Biochemist: The target is an antirestriction protein from Marinobacter, with this sequence: MVPRSKPEETPMTEQAIETPLICSRVSDEQRMNILPRYAGKHFMLLEGLIYKVMGEYSEAYQGGYWIMWELSNGAFYMAPGDRRETFPMTCAGNWYSGTMTADAAGVVACLVAFNRLAWHTREERFINLFYGLREWAAEHPEASEIFAAID

The starting minibinder is: MDEEYWKKQAEKLEKEMTKEQIEEAKKLLKILYKNSPARKEAVKNGYSEKELYLIMLKVAKMSN

Here is the predicted structure of the unmutated complex.
């Protein structure tokens, strides 16, 4: 379940959102700055949780280099770095079973990790990361698989 | 003495965990080092491996 604390900050807002989301690769030189920037003092918990979730979804996951991405809406995510790799993904709780590219699997792992960390820390920043990444997931070529996996 | 503090904290937490959770924490620490060269550098600059292990125990203890 998505956290109930999503703010209802502008219920009367009629502003159209026409600006496309931009996804930018984080350079190797900036990698150690990204997790503290987005997760604050919880950055090690977040990184560990992302890897834990990836292992829960895919028995094939054995570790490896991950690419980090920043989104123009203020969120970020990371995904296994061999972009040609696909992962079998399962979730017993919602009966999901399918295969995803590395990029889509990373989106799933991060969405779930942001949600779990939001509940654990009660910090709004992880709610905001979840919904920001969810916005990107809705535009993803594999959106149907992603949303089925996290349902 | 920082090392001994983190070691004692980890031992306390392990008493509240299953063997499977503890093994997961050990695997997570290895994955962390394999996936993030910057974390190896962080150990050189202030984090002890014992503190990182304690954090991985906390991650492994989290339920979905």
């Amino acid at each position: 379940m998505v956290p109930r604390s999503k703010p209802e900050e502008t219920p009367m807002t009629e502003q159209a959102i026409e600006t496309p989301l931009i996804c930018s690769r984080v350079s190797d030189e900036q990698r150690m700055n990204i997790l503290p920037r987005y997760a604050g003092k919880h950055f090690m918990l977040l990184e560990g949780l992302i890897y834990k979730v990836m292992g829960e979804y895919s028995e094939a996951y054995q570790g490896g280099y991950w690419i980090m991405w920043e989104l123009s809406n203020g969120a970020f995510y990371m995904a296994p770095g061999d972009r040609r790799e696909t992962f079998p993904m399962t979730c017993a709780g919602n009966w999901y079973s399918g295969t995803m590219t590395a990029d889509a699997a990373g989106v799933v792992a991060c969405l779930v990790a942001f949600n779990r960390l939001a509940w654990h820390t009660r910090e709004e920043r992880f709610i905001n990361l979840f919904y920001g990444l969810r916005e990107w997931a809705a535009e993803h070529p594999e959106a149907s698989e992603i949303f089925a996996a996290i349902d | 003495m920082d090392e001994e503090y983190w070691k004692k904290q980890a031992e306390k937490l392990e008493k509240e965990m299953t063997k499977e959770q503890i093994e997961e924490a050990k695997k997570l620490l290895k994955i962390l080092y394999k996936n993030s060269p910057a974390r190896k550098e962080a150990v050189k600059n202030g984090y002890s491996e014992k503190e990182l292990y304690l954090i991985m125990l906390k991650v492994a203890k989290m339920s979905n």

Structural biologist: All structures and binding outcomes here are computed predictions, not experimental measurements.

Biochemist: The first round changes the binder's Arg39 to Phe, Glu49 to Tyr and Asn64 to Gln. Is that likely to strengthen predicted binding?

Structural biologist: No, it probably weakens it, so the starting design remains our reference, the best so far. Arg39, in the binder's third helix, lies against the target's Phe43 and Met44 and forms a salt bridge with its Glu47. Phe keeps none of this. Position 49 makes no lasting contact either way, and Gln64 only grazes the target's Arg116. The lost salt bridge is a plausible cause, though the changes come together.

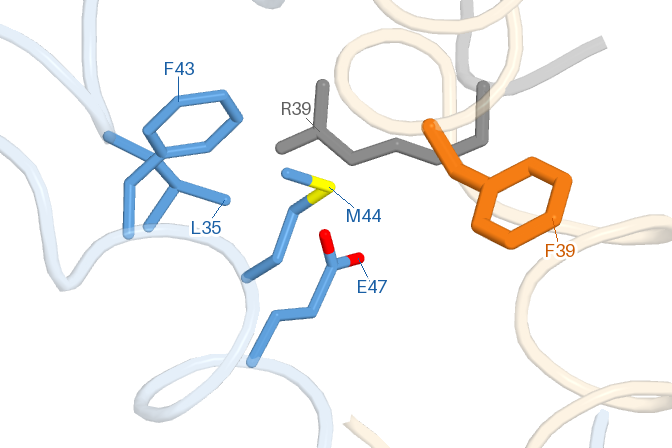
Arg39 to Phe near the target's Phe43, Met44 and Glu47, with the old side chain gray, the new one orange and target residues blue. Here and below, any dashes link polar atoms that lie close in one sampled model; some don't hold up in repeat predictions, and the text doesn't count them.

Biochemist: Do Gln9 to Glu, Lys34 to Gln and Met62 to Ile give the target a stronger partner in the model?

Structural biologist: Yes, a stronger one is predicted, and all three carry forward. Position 9 stays out of the interface. At 34, in the second helix, the hydrogen bond to the target's backbone shifts from Gln62 to Gly64. Near the binder's tail, Met62 touches the target's Leu45, Leu49 and His120, while Ile touches Leu49, Arg116 and His120. No single change can take the credit.

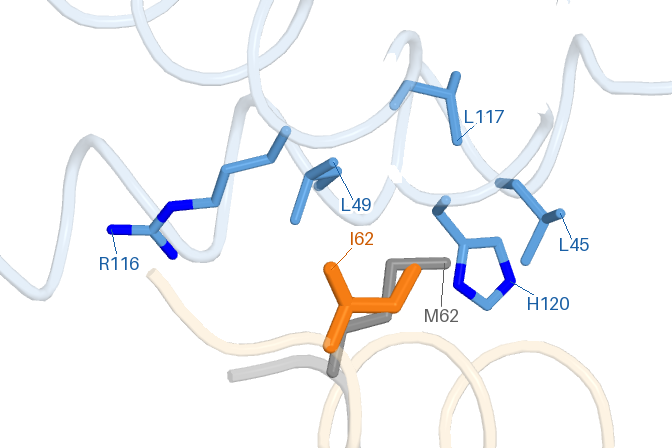
Met62 to Ile among the target's Leu45, Leu49, Arg116 and His120.

Biochemist: Is Asn35 to Asp predicted to enhance binding?

Structural biologist: Yes, in the model it does, and this becomes the reference. Both residues rest on the target's Tyr65 from the loop after the binder's second helix, but Asp adds a salt bridge to the target's Arg31. The side chains are nearly the same size, so charge is the likely benefit. The binder's Gln34 also gains a hydrogen bond to the target's Arg83.

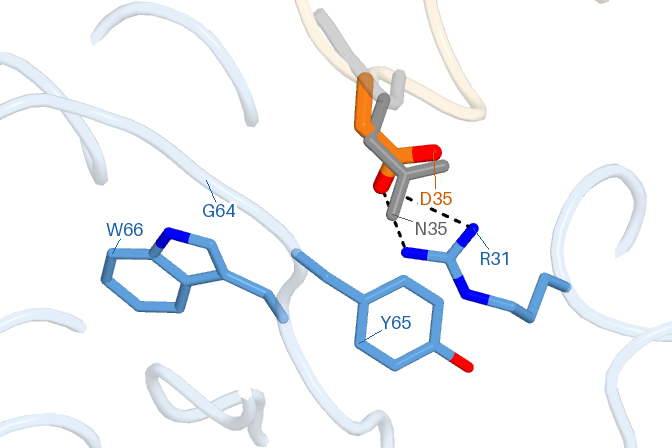
Asn35 to Asp beside the target's Arg31 and Tyr65.

Biochemist: Would you label Pro37 to Asn a gain, a loss or neutral?

Structural biologist: A large predicted loss. Pro37, in the third helix, sits against the target's Arg31 and Met68, and Asn keeps only Arg31. The backbone hydrogen bond from the binder's Ala38 to the target's Glu47 goes too, as does the Gln34 bond to Arg83. Proline's rigid ring may both fill this spot and hold the neighboring backbone in place.

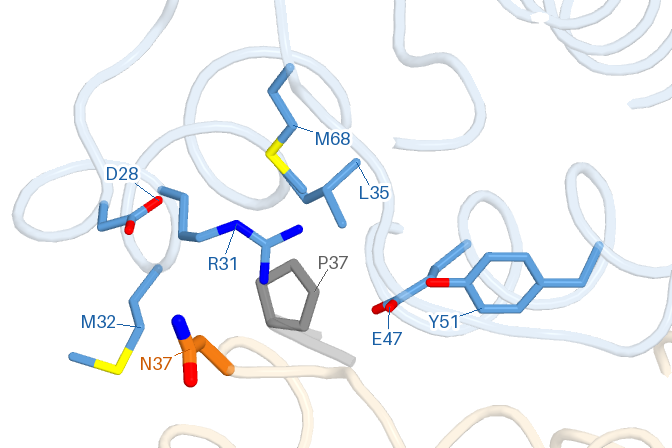
Pro37 to Asn near the target's Arg31, Glu47 and Met68.

Biochemist: Is returning Asp35 to Asn, along with Lys50 to Gln, expected to make the binder stickier?

Structural biologist: No, it is predicted to be less sticky. Position 50 has no stable contact before or after. Asn35 still rests on the target's Tyr65, but the bonds to its Arg31 and Arg83 vanish. That mirrors the third round and supports a negative charge at 35.

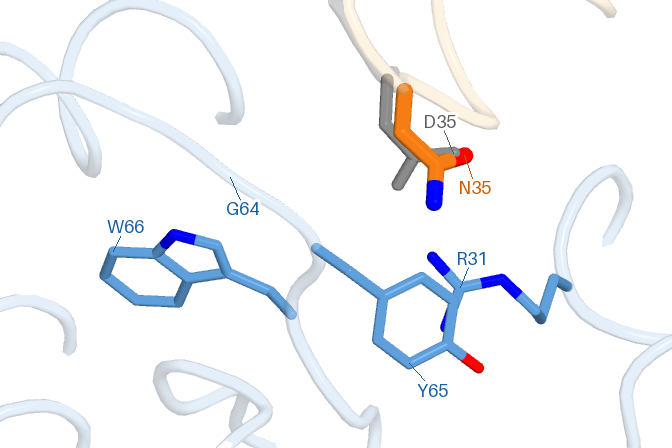
Asp35 to Asn beside the target's Arg31 and Tyr65.

Biochemist: Relative to the reference, would Pro37 to Glu be expected to raise or lower binding?

Structural biologist: It is predicted to lower it. An acid might seem suited to the target's Arg31, yet Glu makes no lasting contact, giving up proline's hold on both Arg31 and Met68. An opposite charge nearby doesn't guarantee a salt bridge.

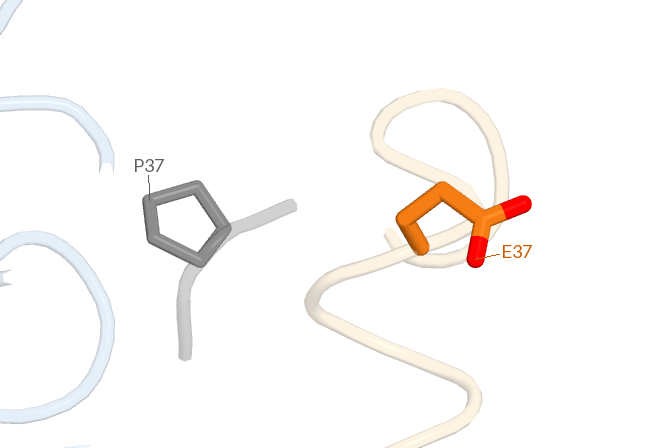
Pro37 to Glu, with the old binder laid onto the new pose and no target residue close enough to draw.

Biochemist: Are Leu32 to Arg, Asp35 to Gly and Ile62 to Ser likely to strengthen predicted binding?

Structural biologist: No, they probably weaken it greatly, and the model can't place the binder reliably. In the reference, Leu32 lies on the target's Met44 and Tyr51, Asp35 pairs with its Arg31, and Ile62 covers its Leu45 and Leu49. Disturbing all these sites at once may be too much, but their shares can't be separated.

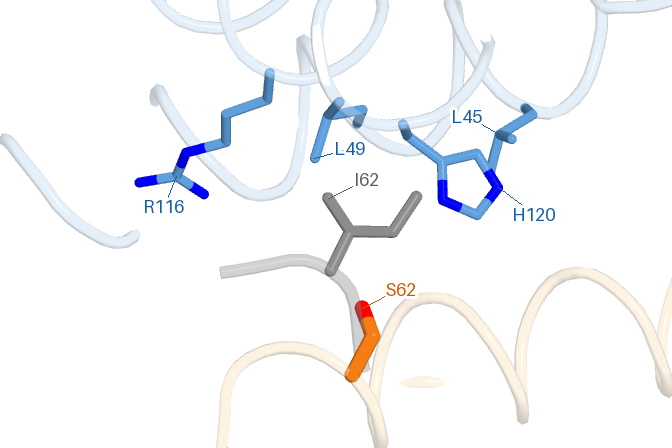
Ile62 to Ser with the target's Leu45, Leu49, Arg116 and His120.

Biochemist: Are Ile31 to Ser, Leu32 to Lys and Ile55 to Phe expected to give the target a stronger partner?

Structural biologist: No, a far weaker one is predicted, again without a trustworthy pose. The binder's Ile31 normally meets the target's Tyr51 and Gly63, Leu32 meets Met44 and Tyr51, and Ile55, in the fourth helix, meets Met44 and Leu45. I suspect this largely nonpolar surface takes poorly to polar replacements, and Phe might also crowd it.

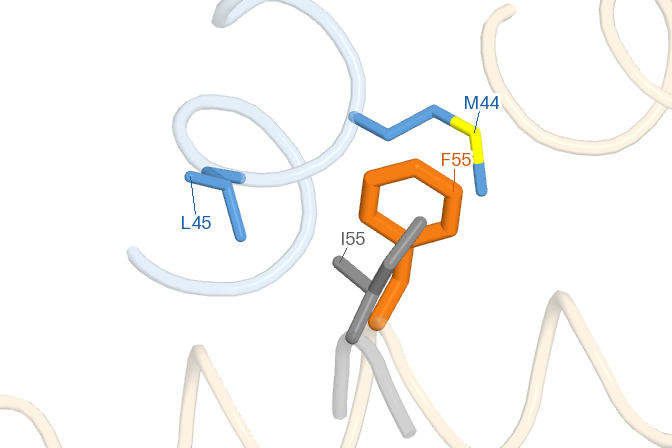
Ile55 to Phe beside the target's Met44 and Leu45.

Biochemist: Does the variant with Glu24 to Asn and Leu32 to Phe enhance modelled binding?

Structural biologist: No, it reduces predicted binding. Glu24, in the second helix, forms a salt bridge with the target's Lys52, which neutral Asn hardly reaches. Phe32 keeps the target's Met44 but trades Tyr51 for Glu47, and the binder's Leu52 comes off Met44. Either the missing charge or the bulkier ring could be responsible.

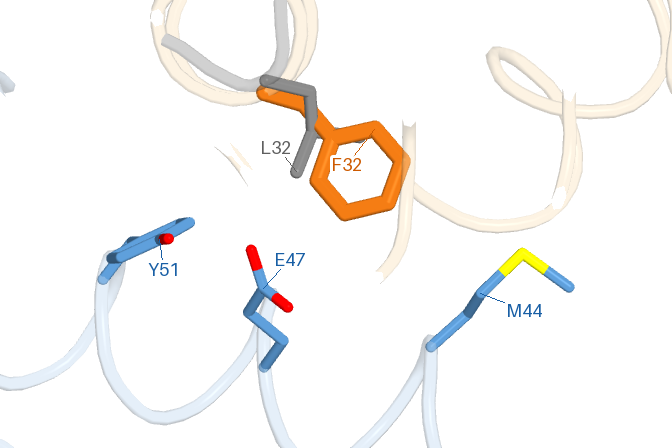
Leu32 to Phe near the target's Met44, Glu47 and Tyr51.

Biochemist: Is Ile62 to Ser on its own a gain, a loss or neutral?

Structural biologist: A predicted loss. Ile contacts the target's Leu45, Leu49, Arg116 and His120, whereas small, polar Ser just brushes Leu49. The backbone hydrogen bond from the binder's Ala60 to the target's Lys52 also disappears. The site seems to need nonpolar bulk. The drop is milder than in round seven, so the other changes there probably contributed.

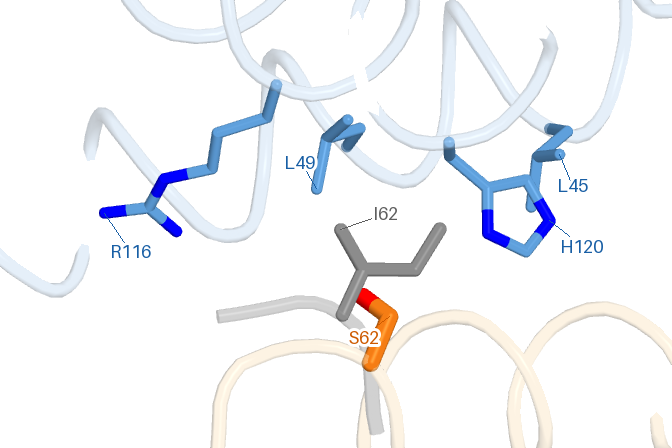
Ile62 to Ser among the target's Leu45, Leu49, Arg116 and His120.

Biochemist: Do Ala60 to Arg and Asn64 to Arg make the binder stickier in the model?

Structural biologist: No, much less sticky by prediction, with no dependable placement on the target. In the reference, Ala60 bonds through its backbone to the target's Lys52, and Asn64 skims its Arg116. Both changes put positive charge near positive charge, so repulsion is a reasonable guess.

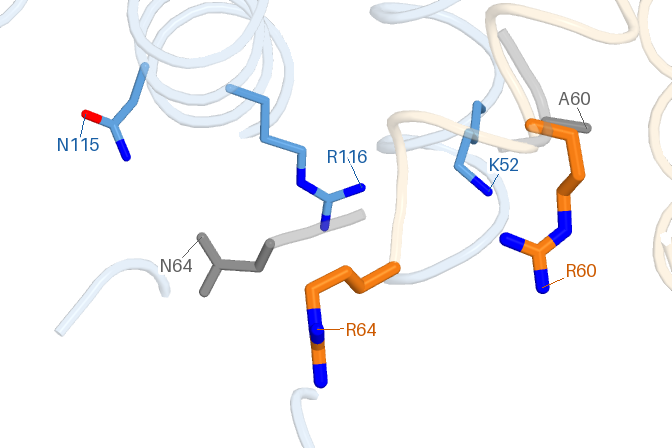
Ala60 to Arg and Asn64 to Arg, laid onto the earlier design's pose near the target's Lys52 and Arg116.

Biochemist: Would Asp35 to Lys, Ile62 to Leu and Asn64 to Met be expected to raise or lower binding?

Structural biologist: They are predicted to lower it sharply. Lys35 stays on the target's Tyr65 but cannot pair with its Arg31, and the bond to Arg83 is lost again. Leu62 keeps isoleucine's contacts except Arg116, which Met64 scarcely touches. Given the earlier rounds, I suspect the charge reversal at 35 most, though it isn't isolated.

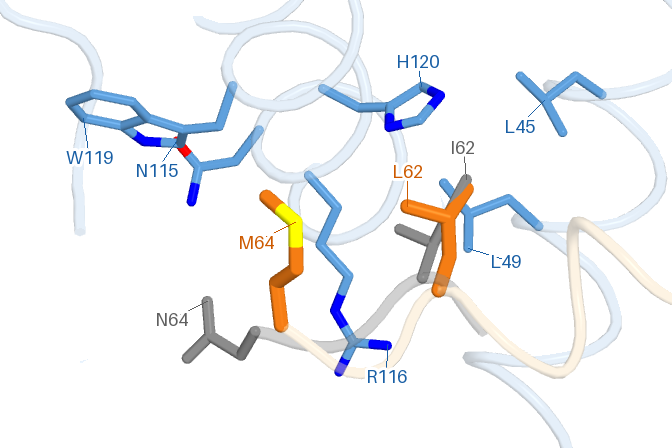
Ile62 to Leu and Asn64 to Met near the target's Leu45, Leu49, Arg116 and His120.

Biochemist: Is Leu32 to Tyr likely to strengthen predicted binding?

Structural biologist: No, it probably weakens it. Leu lies against the target's Met44 and Tyr51. Tyr keeps Tyr51 and adds hydrogen bonds to the target's Glu47 and the backbone of Met44 and Gly48. However, the binder's Leu52 leaves Met44, as it does in the Phe32 variant, and Ala60 loses its bond to Lys52. A ring here may disturb the surrounding fit by more than new hydrogen bonds repay.

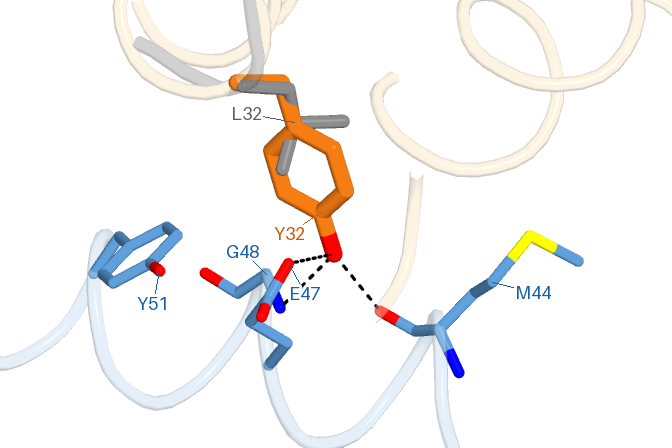
Leu32 to Tyr among the target's Met44, Glu47, Gly48 and Tyr51.

Biochemist: Are Glu24 to Asp and Pro37 to Arg predicted to give the target a stronger partner?

Structural biologist: No, a much weaker one is expected. Asp24 keeps the salt bridge to the target's Lys52, though not the packing against it. Arg37 loses the target's Met68 and brings its positive charge close to Arg31, while the binder's Ser36 loses a hydrogen bond to Glu47. Replacing proline looks the likelier cause, but the pair can't prove it.

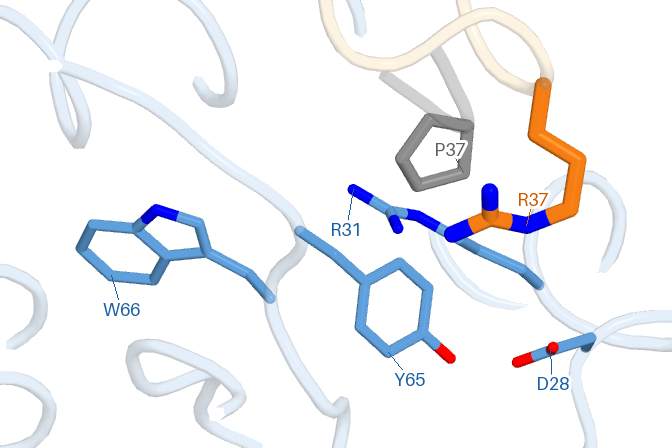
Pro37 to Arg near the target's Arg31 and Tyr65, with the old binder laid onto the new pose.

Biochemist: Does the variant with Met1 to Lys and Glu41 to Tyr enhance modelled binding?

Structural biologist: Yes, it enhances predicted binding, and both changes join the reference. Position 1 has no lasting contact either way. Glu41, in the third helix, touches only the target's Phe43, while Tyr spreads across Met32, Pro36 and Phe43. The binder's Tyr47 also settles on Phe43. An aromatic ring suits that nonpolar patch, making Tyr41 the likely contributor, although it isn't tested alone.

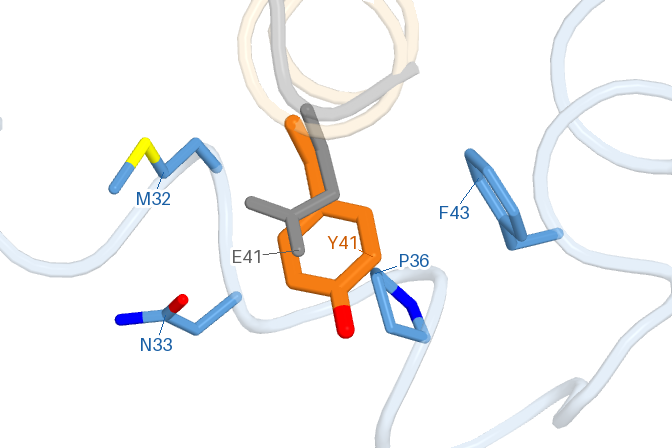
Glu41 to Tyr beside the target's Met32, Pro36 and Phe43.

Biochemist: Are Pro37 to Asp and Met56 to Ala a gain, a loss or neutral?

Structural biologist: A predicted loss. Asp37 forms a salt bridge with the target's Arg31 and touches its Met32 and Leu35, but loses Met68 and sits near the like-charged Glu47. In the fourth helix, Met56 covers the target's Met44 and Gly48, and Ala reaches neither. Either change could outweigh the new salt bridge.

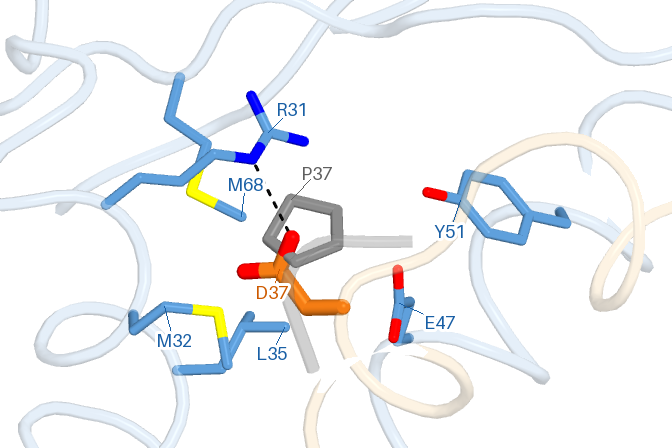
Pro37 to Asp near the target's Arg31, Met32, Leu35, Glu47 and Met68.

Biochemist: Which design comes out best overall?

Structural biologist: The one from round fifteen, predicted to bind far better than the start, with a confidently modelled interface. It carries Met1 to Lys, Gln9 to Glu, Lys34 to Gln, Asn35 to Asp, Glu41 to Tyr and Met62 to Ile: KDEEYWKKEAEKLEKEMTKEQIEEAKKLLKILYQDSPARKYAVKNGYSEKELYLIMLKVAKISN

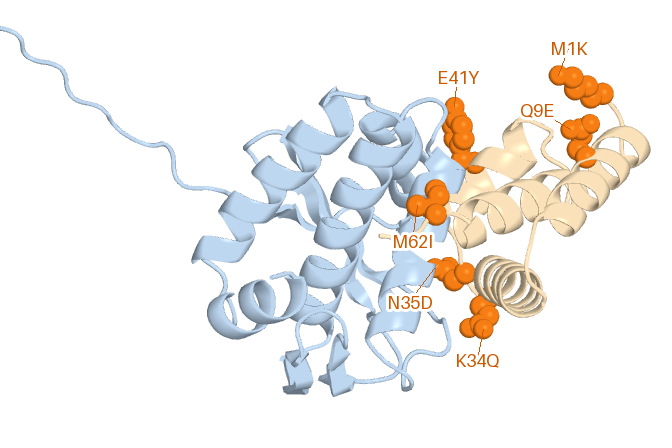
The whole final complex, with the target pale blue, the binder pale orange and side chains that differ from the start as orange spheres.

Biochemist: So what does this target want from a binder?

Structural biologist: The predictions favor a nonpolar core, with the binder's Leu28, Ile31, Leu32, Leu52, Ile55, Met56 and Val59 lying along the target's helix from Met44 to Lys52. Position 62 does well with Ile against the target's Leu45, Leu49 and His120, and position 41 appears to suit an aromatic ring over its Met32, Pro36 and Phe43. Pro37 is worth keeping, since every replacement loses the target's Met68 and appears in a poorer design.

Around that core, they favor Asp35 facing the target's Arg31, Glu24 facing its Lys52, and Gln34 bonding to its Gly64 backbone and Arg83. They disfavor rings or positive charges at 32, a small polar residue at 62, and probably positive charges near the target's Arg31, Lys52 and Arg116. A new hydrogen bond or salt bridge seems a poor trade when it costs existing packing.